Target, an N-acetyltransferase: MYLRPILPLDRDPLAHLVRRIENFNTSEVDIALELIDEAVQKKDQSSYKIIVALEPEGEEERILGYICFGKTPMTEHTYDLYWIAVDPERRGRGVGNQLLKAMEESLRHNGGRTIRVETSSRETYDGTLEFYTNTGFIMVGRIPKFYQENDDLIILCKTL

Starting antibody Fv, numbered sequentially along each chain: VH: QVQLVQSGAEVKKPGSSVKVSCKVSGGDDDNYFINWVRQAPGQGLEWMGRIFPNYPITNYAQKFQGRVTITADESTSTAYMELSSLRSEDTAVYYCARQLLYNNSLIWGQGTMVTVSS VL: DIQMTQSPSSLSASVGDRVTITCQASQDIGKYLNWYQHKPGKAPNLLISDGNNPETGVPSRFSGSGSGTHFTFTISSLQPEDIATYYCQHDYYGGSWTFGQGTKLEIK

Computed backbone of the complex, before any changes:
Amino acid sequence: MYLRPILPLDRDPLAHLVRRIENFNTSEVDIALELIDEAVQKKDQSSYKIIVALEPEGEEERILGYICFGKTPMTEHTYDLYWIAVDPERRGRGVGNQLLKAMEESLRHNGGRTIRVETSSRETYDGTLEFYTNTGFIMVGRIPKFYQENDDLIILCKTL
Amino acid sequence: QVQLVQSGAEVKKPGSSVKVSCKVSGGDDDNYFINWVRQAPGQGLEWMGRIFPNYPITNYAQKFQGRVTITADESTSTAYMELSSLRSEDTAVYYCARQLLYNNSLIWGQGTMVTVSS
Amino acid sequence: DIQMTQSPSSLSASVGDRVTITCQASQDIGKYLNWYQHKPGKAPNLLISDGNNPETGVPSRFSGSGSGTHFTFTISSLQPEDIATYYCQHDYYGGSWTFGQGTKLEIK
Repeated sequence: MYLRPILPLDRDPLAHLVRRIENFNTSEVDIALELIDEAVQKKDQSSYKIIVALEPEGEEERILGYICFGKTPMTEHTYDLYWIAVDPERRGRGVGNQLLKAMEESLRHNGGRTIRVETSSRETYDGTLEFYTNTGFIMVGRIPKFYQENDDLIILCKTL
Repeated sequence: QVQLVQSGAEVKKPGSSVKVSCKVSGGDDDNYFINWVRQAPGQGLEWMGRIFPNYPITNYAQKFQGRVTITADESTSTAYMELSSLRSEDTAVYYCARQLLYNNSLIWGQGTMVTVSS
Repeated sequence: DIQMTQSPSSLSASVGDRVTITCQASQDIGKYLNWYQHKPGKAPNLLISDGNNPETGVPSRFSGSGSGTHFTFTISSLQPEDIATYYCQHDYYGGSWTFGQGTKLEIK
């Protein structure tokens, strides 16, 4: 497995990966693709950084997952983790952990000290919340009914 | 016009470390990898690892994992390769190579001779 | 890990000869194979990328072909300045690099 920045050629494989994530609704897919498209189109001018995890597969490279993050506006040392996704057929290989470690290394190098992530309280994200808590994120806030009646905003943070 | 200038030759004792620098001068595209390759006397070319400085992102060859550290300083456009626990078989010429992310354009440094001897 | 095996390990030929060097990959790598020229006292020089794409300024006598697991590098008419060691190299577009063991080319 190796890591690199996103390339324009990754757009379609990443769209295919995102559409296969069983917990993503249509709106979540559209938002994920909007961030991917901005990163590809704006390159250095993008507010979003994307690291892609890959492995060789015959004459092609197979995308294992990606992480999308960026500097939190109006802060000196805070970064948002916008999106982390692993190919459902490649889970259990530590890809998510490796992507998160790569983000953390990048943040430390660039003076980052706090990672913020926002997620939904709905049970469709059970593995997501467990992933964050198992990798050292701590819940710091909960806004009841933020998205809809049975769907709260959960705010987690990790100090680097 | 892009140039890669490496630090000068070094003579080291076994068990010590060496840190070779690679400064990228010129060019308008900051989106590149710096690869590190060595050649021991009478041997072929051997890839050690790479860095994408902007994030950074590093990848290491398995043979060197745990002994090599590749870093970069964006403010000076300089990459570094540090090899620890030196042995006589680490005697080699060490090269850096800039590889553009978006078009794969490749330029090499002049090489740095590292001699490991008692 | 992908292994690259070159043949021959060394070669002696006359000026004007056609020279052929082969590279075998341990698995299917598509067209992701490059050819380098390495002369004593100089940095390695990329000649052919992605199986058959000559780099800018590379003389037309140099060519590459093949895909999958078998690749060929050809010098159509050997010149005195072509004395070098030639390497095949696998590169998955920004991934890891793997070099073959090299082919030392000499002029008779």

All structures and binding outcomes here are computed predictions, with no affinity measurements behind them.

## Variant 1

What happens with heavy N54H, heavy L101F and light Y32F? Heavy N54 grazes target D44 and K49, heavy L101 rests on target P5 and L7, and light Y32 lies against target E59.

Result: The trio is predicted to diminish binding sharply, so the starting design remains the incumbent. No reliable bound arrangement emerges, leaving no contacts to explain the loss.

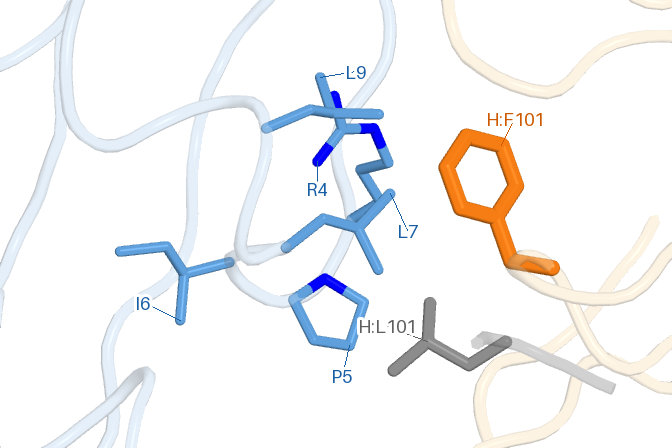
Heavy L101F, overlaid on the earlier pose, with the old side chain gray, the new one orange and target R4, P5, I6, L7 and L9 blue. These views use one predicted model apiece and draw its polar contacts as dashes; only those that persist from model to model count as bonds in the text.

## Variant 2

How does heavy P56N fare alongside heavy L101H? The proline leans on target H109, while the leucine covers the nonpolar target pair P5 and L7.

Result: Predicted binding is greatly diminished. Both substitutions add polarity at packing sites, but the modelled complex is too uncertain to implicate either.

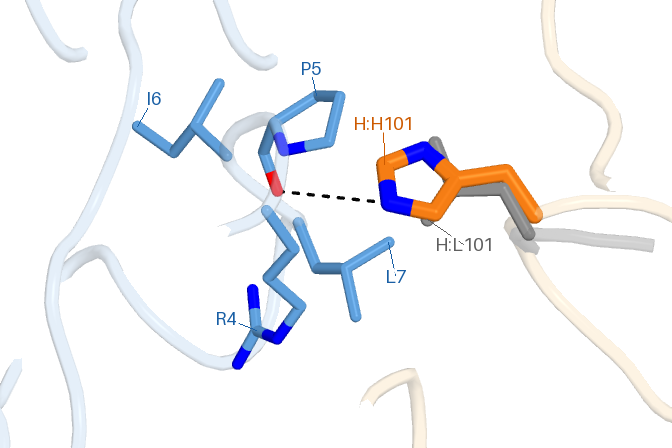
Heavy L101H beside target R4, P5, I6 and L7.

## Variant 3

What do heavy N31H, heavy F52L and light Y93K do together? Heavy N31 hydrogen-bonds to target D44, heavy F52 sits against target P5, and light Y93 meets target L7.

Result: They are predicted to diminish binding severely. Heavy H31 and L52 keep their partners, but light K93 only skims the target. Heavy F33 leaves target P5, and heavy R50 loses its bond to the target L3 backbone, suggesting a loosened grip on that strand.

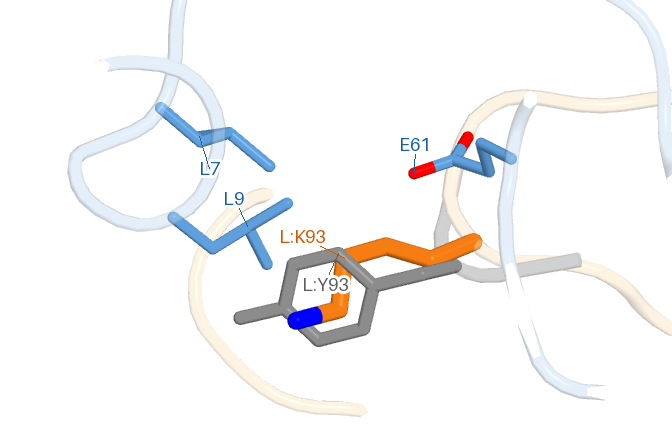
Light Y93K with target L7, L9 and E61.

## Variant 4

What follows from heavy Y55F, light D28E and light Y92A? Heavy Y55 nestles among target P5, K49 and I51. Light D28 touches target G58 near E59, and light Y92 contacts target Y2, P56 and E61 while bonding to the G58 backbone.

Result: This set is expected to diminish binding greatly, and it yields no dependable pose. Removing the well-connected ring of light Y92 may contribute, though its effect is not isolated.

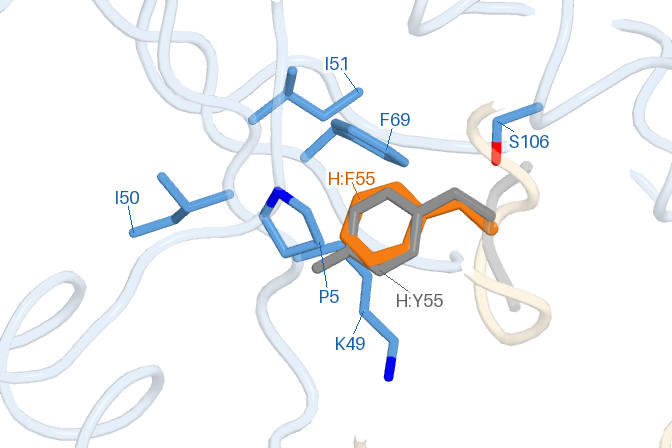
Heavy Y55F among target P5, K49, I50, I51, F69 and S106.

## Variant 5

What if light Y92A comes with heavy R50E and heavy Y102E? Light Y92 spans target Y2, P56 and E61, heavy R50 bonds to the target L3 backbone, and heavy Y102 lies across target L7, P8 and K43.

Result: The combination is predicted to diminish binding. Light A92 still touches target Y2 and bonds to it through its backbone, but neither glutamate finds a lasting partner. A carboxylate probably cannot replace the broad packing face of heavy Y102.

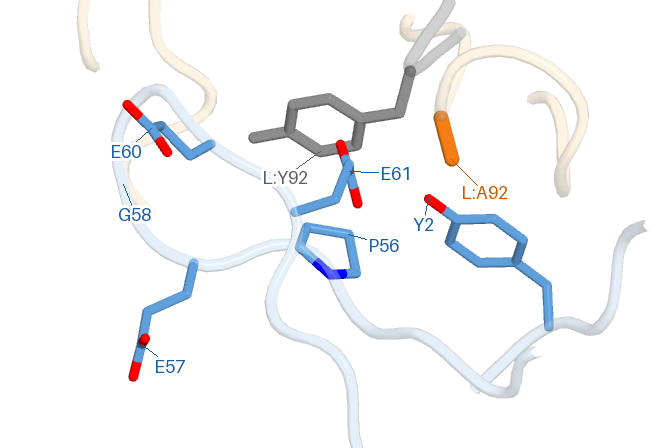
Light Y92A with target Y2, P56, E57, G58, E60 and E61.

## Variant 6

How do heavy Y55H, heavy P56I and light D28H affect binding? Heavy Y55 contacts target P5, K49 and I51, with backbone bonds to target S106 and N110. Heavy P56 meets target H109, and light D28 meets target G58.

Result: Computed binding diminishes steeply, with no trustworthy placement of the antibody. Changing two neighbours at once may disturb how CDR-H2 fits the target helix.

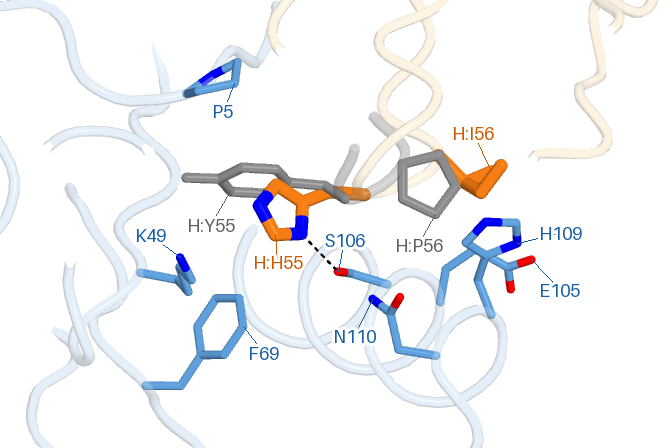
Heavy Y55H and P56I near target P5, K49, F69, E105, S106, H109 and N110.

## Variant 7

What comes of light I29T with light Y93F? The isoleucine brushes target G58 and E59, and the tyrosine rests on target L7.

Result: The pair is predicted to diminish binding strongly. Light F93 lies against target E61 instead, while heavy F33 and N59 lose their packing on target P5 and Y2. These small chemical changes appear to shift both chains.

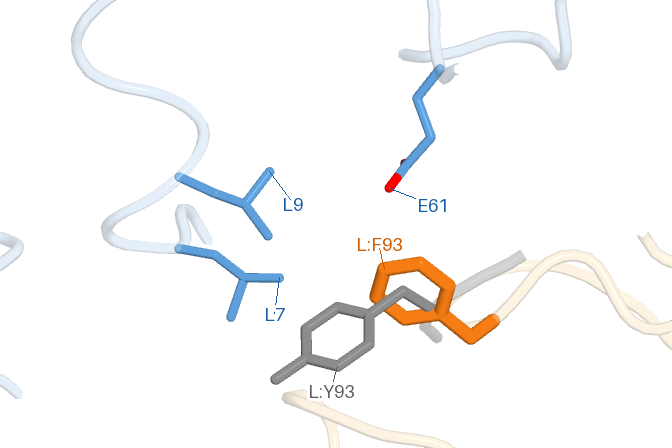
Light Y93F beside target L7, L9 and E61.

## Variant 8

What is the effect of light D28K and light G30L? Light D28 touches target G58 and sits near the similarly charged target E59, and light G30 grazes both.

Result: Modelled binding is much diminished. Light K28 forms a salt bridge with target E59, but light L30 hardly reaches target E60, and heavy N59 comes off target Y2. The loop may need glycine's flexibility, although the contacts do not explain so large a loss.

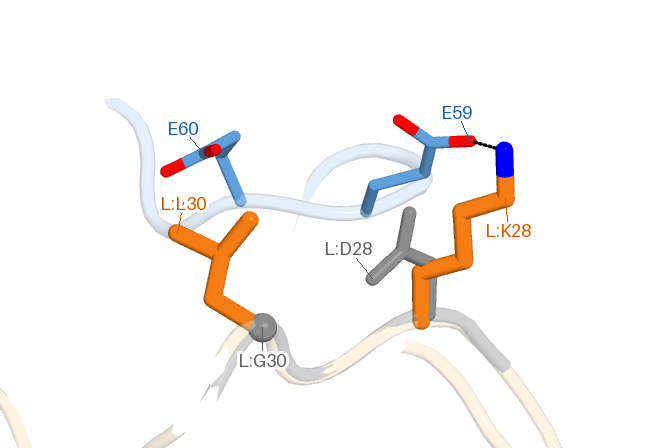
Light D28K and G30L with target E59 and E60, the old binder overlaid on the new pose.

## Variant 9

How does the design respond to heavy L101H, light Y93L and light G95P? Heavy L101 covers target P5 and L7, light Y93 also touches target L7, and light G95 only brushes target Y2.

Result: This trio is predicted to boost binding and becomes the incumbent. Heavy H101 keeps the packing and adds hydrogen bonds to the backbone of target P5 and I6. Light L93 settles on target P56, E59 and E60, and light P95 on target Y2. Heavy E74 gains a bond to target H109, while heavy R50 loses its bond to target L3.

Histidine can make side-chain hydrogen bonds that leucine cannot, and proline may stiffen CDR-L3. Heavy L101H was also in variant 2, however, so its value probably depends on the accompanying substitutions.

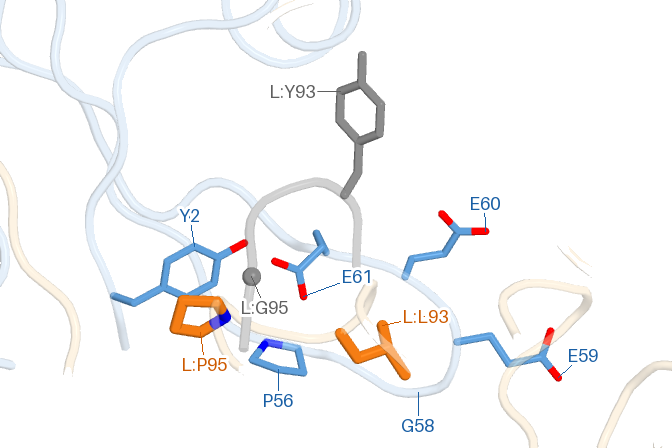
Light Y93L and G95P with target Y2, P56, G58, E59, E60 and E61, the old binder overlaid on the new pose.

## Variant 10

What do heavy Y55L and light Y92H bring? In the incumbent, heavy Y55 contacts target P5, K49 and I51, with backbone bonds to target S106 and N110. Light Y92 leans on target E61.

Result: Predicted binding gets a boost, and both substitutions are carried forward. Heavy L55 retains target P5, I51 and the S106 bond, while light H92 hydrogen-bonds to the target E59 backbone. Leucine seems sufficient for this partly nonpolar patch, and histidine may suit the acidic stretch, but neither can be credited alone.

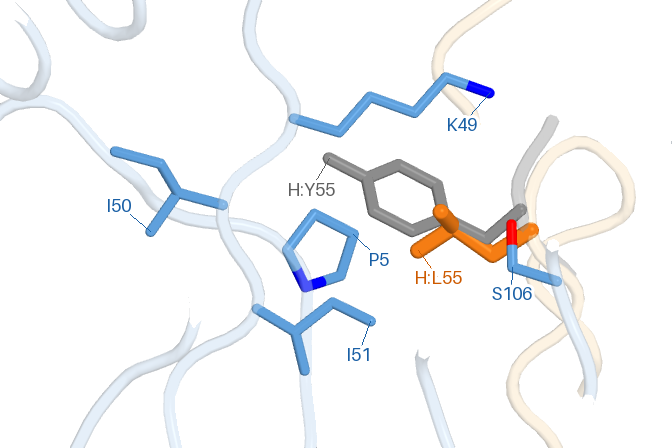
Heavy Y55L among target P5, K49, I50, I51 and S106.

## Variant 11

What happens when heavy P56N joins the reversion light H92Y? The proline lies against target H109, and the histidine bonds to the target E59 backbone.

Result: Together they are expected to diminish binding. Heavy N56 stays on target H109, but light Y92 trades the hydrogen bond for contact with target E61. That trade may be costly, as may heavy L55 leaving target I51 and heavy E74 losing its bond to target H109.

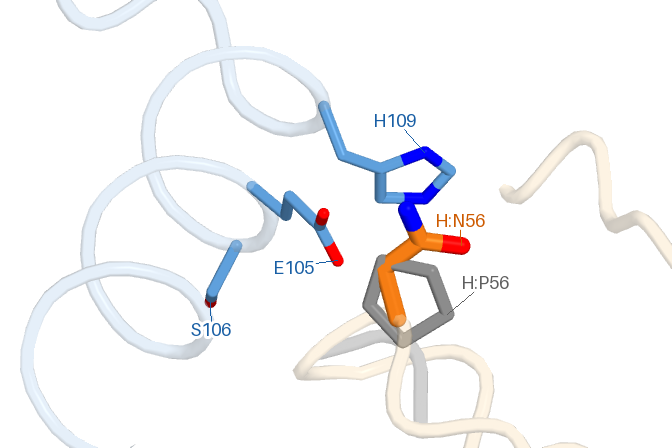
Heavy P56N beside target E105, S106 and H109.

## Variant 12

And what of light H92Y paired with light K31N? Light H92 bonds to the target E59 backbone, whereas light K31 has no consistent partner on the target.

Result: This pairing is predicted to diminish binding drastically. Light Y92 keeps the bond and also presses on target E59, and light N31 remains unengaged. The contacts do not account for the drop.

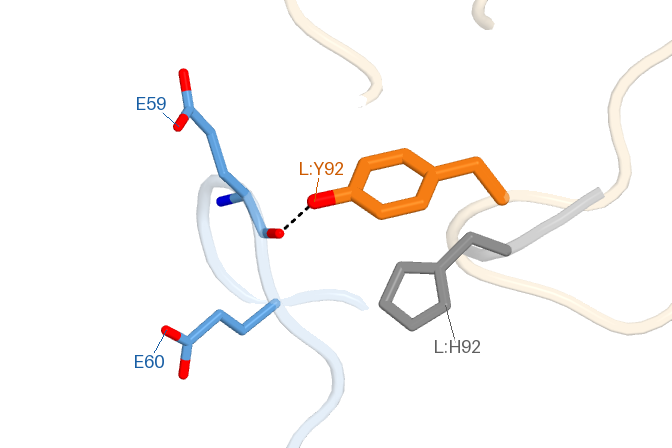
Light H92Y with target E59 and E60.

## Variant 13

How do heavy N59L, heavy Y102W and light G30Y perform? Heavy N59 now just skims target Y2 and L3, heavy Y102 covers target L7, P8 and K43, and light G30 grazes target E59.

Result: Binding is heavily diminished in the prediction. Heavy L59 meets target Y2, and heavy W102 contacts target P8, V40 and K43 and bonds to D44, but light Y30 finds no stable partner. Heavy H101 loses target L7 and its bond to the P5 backbone, so the larger ring may be displacing its neighbour.

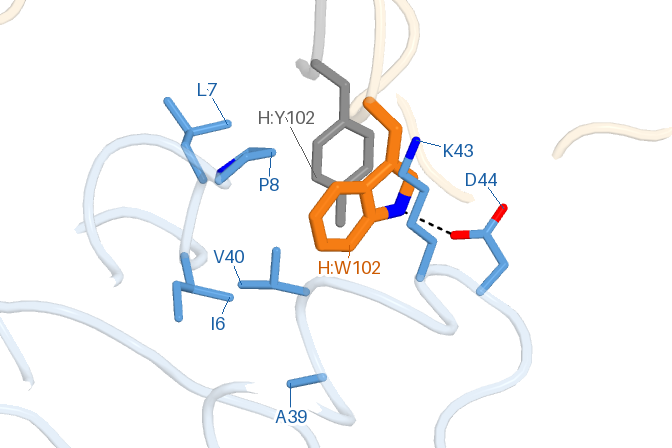
Heavy Y102W among target I6, L7, P8, A39, V40, K43 and D44.

## Variant 14

What changes with heavy F33W and light P95I? The phenylalanine rests on target P5, and the proline on target Y2.

Result: The two are predicted to diminish binding sharply. Both keep their partners, with heavy W33 adding target R4 and light I95 adding target E61. Yet light L93 leaves target E59 and E60, and light G94 loses its backbone bond to target E61, which suggests that the proline helps shape CDR-L3.

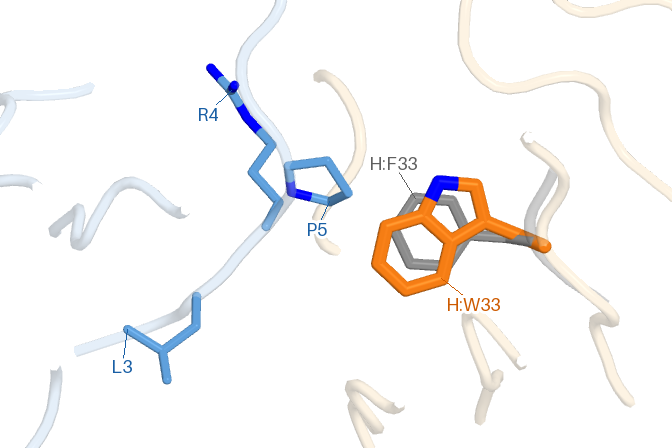
Heavy F33W beside target L3, R4 and P5.

## Variant 15

Where do heavy Y102R and light L93E lead? Heavy Y102 lies across target L7, P8 and K43, and light L93 against target E59 and E60.

Result: Expected binding diminishes greatly, and no convincing complex forms. Repulsion is a plausible cause, since the arginine would approach a target lysine and the glutamate an already acidic stretch.

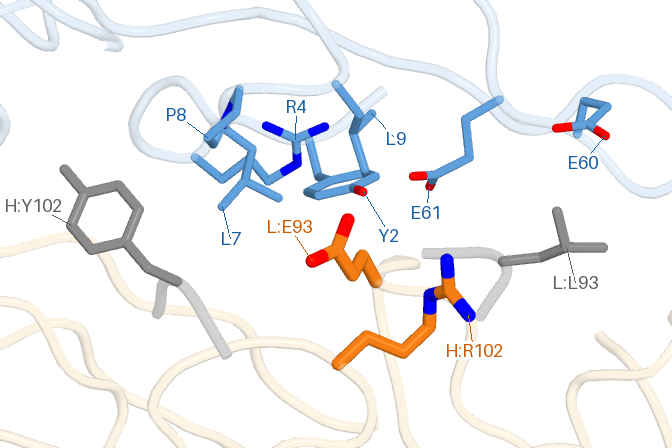
Light L93E and heavy Y102R, overlaid on the earlier pose, with target Y2, R4, L7, P8, L9, E60 and E61.

## Variant 16

What results from heavy D29S, heavy N31S and heavy P56N? Heavy D29 holds a negative charge near target D44, heavy N31 now scarcely reaches that aspartate, and heavy P56 leans on target H109.

Result: The set is predicted to boost binding and becomes the incumbent. Heavy S31 bonds to target D44 through both backbone and side chain, heavy S29 merely brushes it, and heavy N56 stays on target H109. Heavy N54 and N59 gain bonds to target N110 and L3, respectively, while heavy L55 moves from target P5 and I51 to F69.

Since heavy P56N also appeared in two losing variants, reduced repulsion and better hydrogen bonding at target D44 seem the likelier explanation, though no variant isolates them.

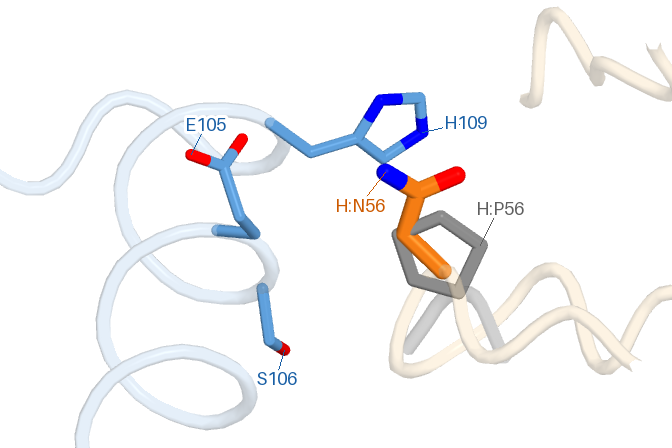
Heavy P56N with target E105, S106 and H109.

## What does this target want from a binder?

The overall best design is variant 16: VH: QVQLVQSGAEVKKPGSSVKVSCKVSGGDSDSYFINWVRQAPGQGLEWMGRIFPNLNITNYAQKFQGRVTITADESTSTAYMELSSLRSEDTAVYYCARQLHYNNSLIWGQGTMVTVSS VL: DIQMTQSPSSLSASVGDRVTITCQASQDIGKYLNWYQHKPGKAPNLLISDGNNPETGVPSRFSGSGSGTHFTFTISSLQPEDIATYYCQHDHLGPSWTFGQGTKLEIK

It carries heavy D29S, N31S, Y55L, P56N and L101H with light Y92H, Y93L and G95P, which together are predicted to boost binding greatly over the start.

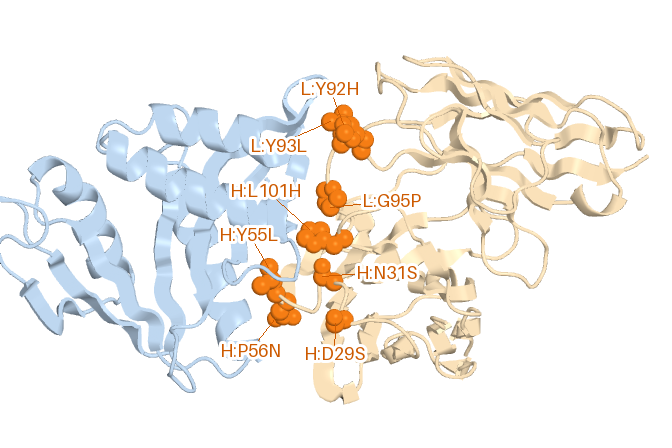
The whole final complex, with the target pale blue, the binder pale orange and side chains that differ from the start as orange spheres.

The predictions favor nonpolar packing along target L3 to P8, supplied by the rings of heavy F33, F52 and Y102 and by aliphatic heavy I57. Heavy H101 both packs there and bonds to the target backbone. Around this core, they favor small, neutral polar residues at heavy 29 and 31 facing target D44, leucine at heavy 55, and CDR-H2 backbone bonds to target S106 and N110.

On the light chain, they favor L93 against target E59 and E60, G94 bonding to target E61, and P95 on target Y2. Histidine also seems preferred at light 92, although it is not among the final contacts.

The predictions argue against a charge at heavy 102 or light 93, tryptophan at heavy 33 or 102, and bulk at light 30. These substitutions were all tested in combinations, so each warning is an inference. A new salt bridge or extra packing can accompany weaker predicted binding, especially when contacts elsewhere are lost.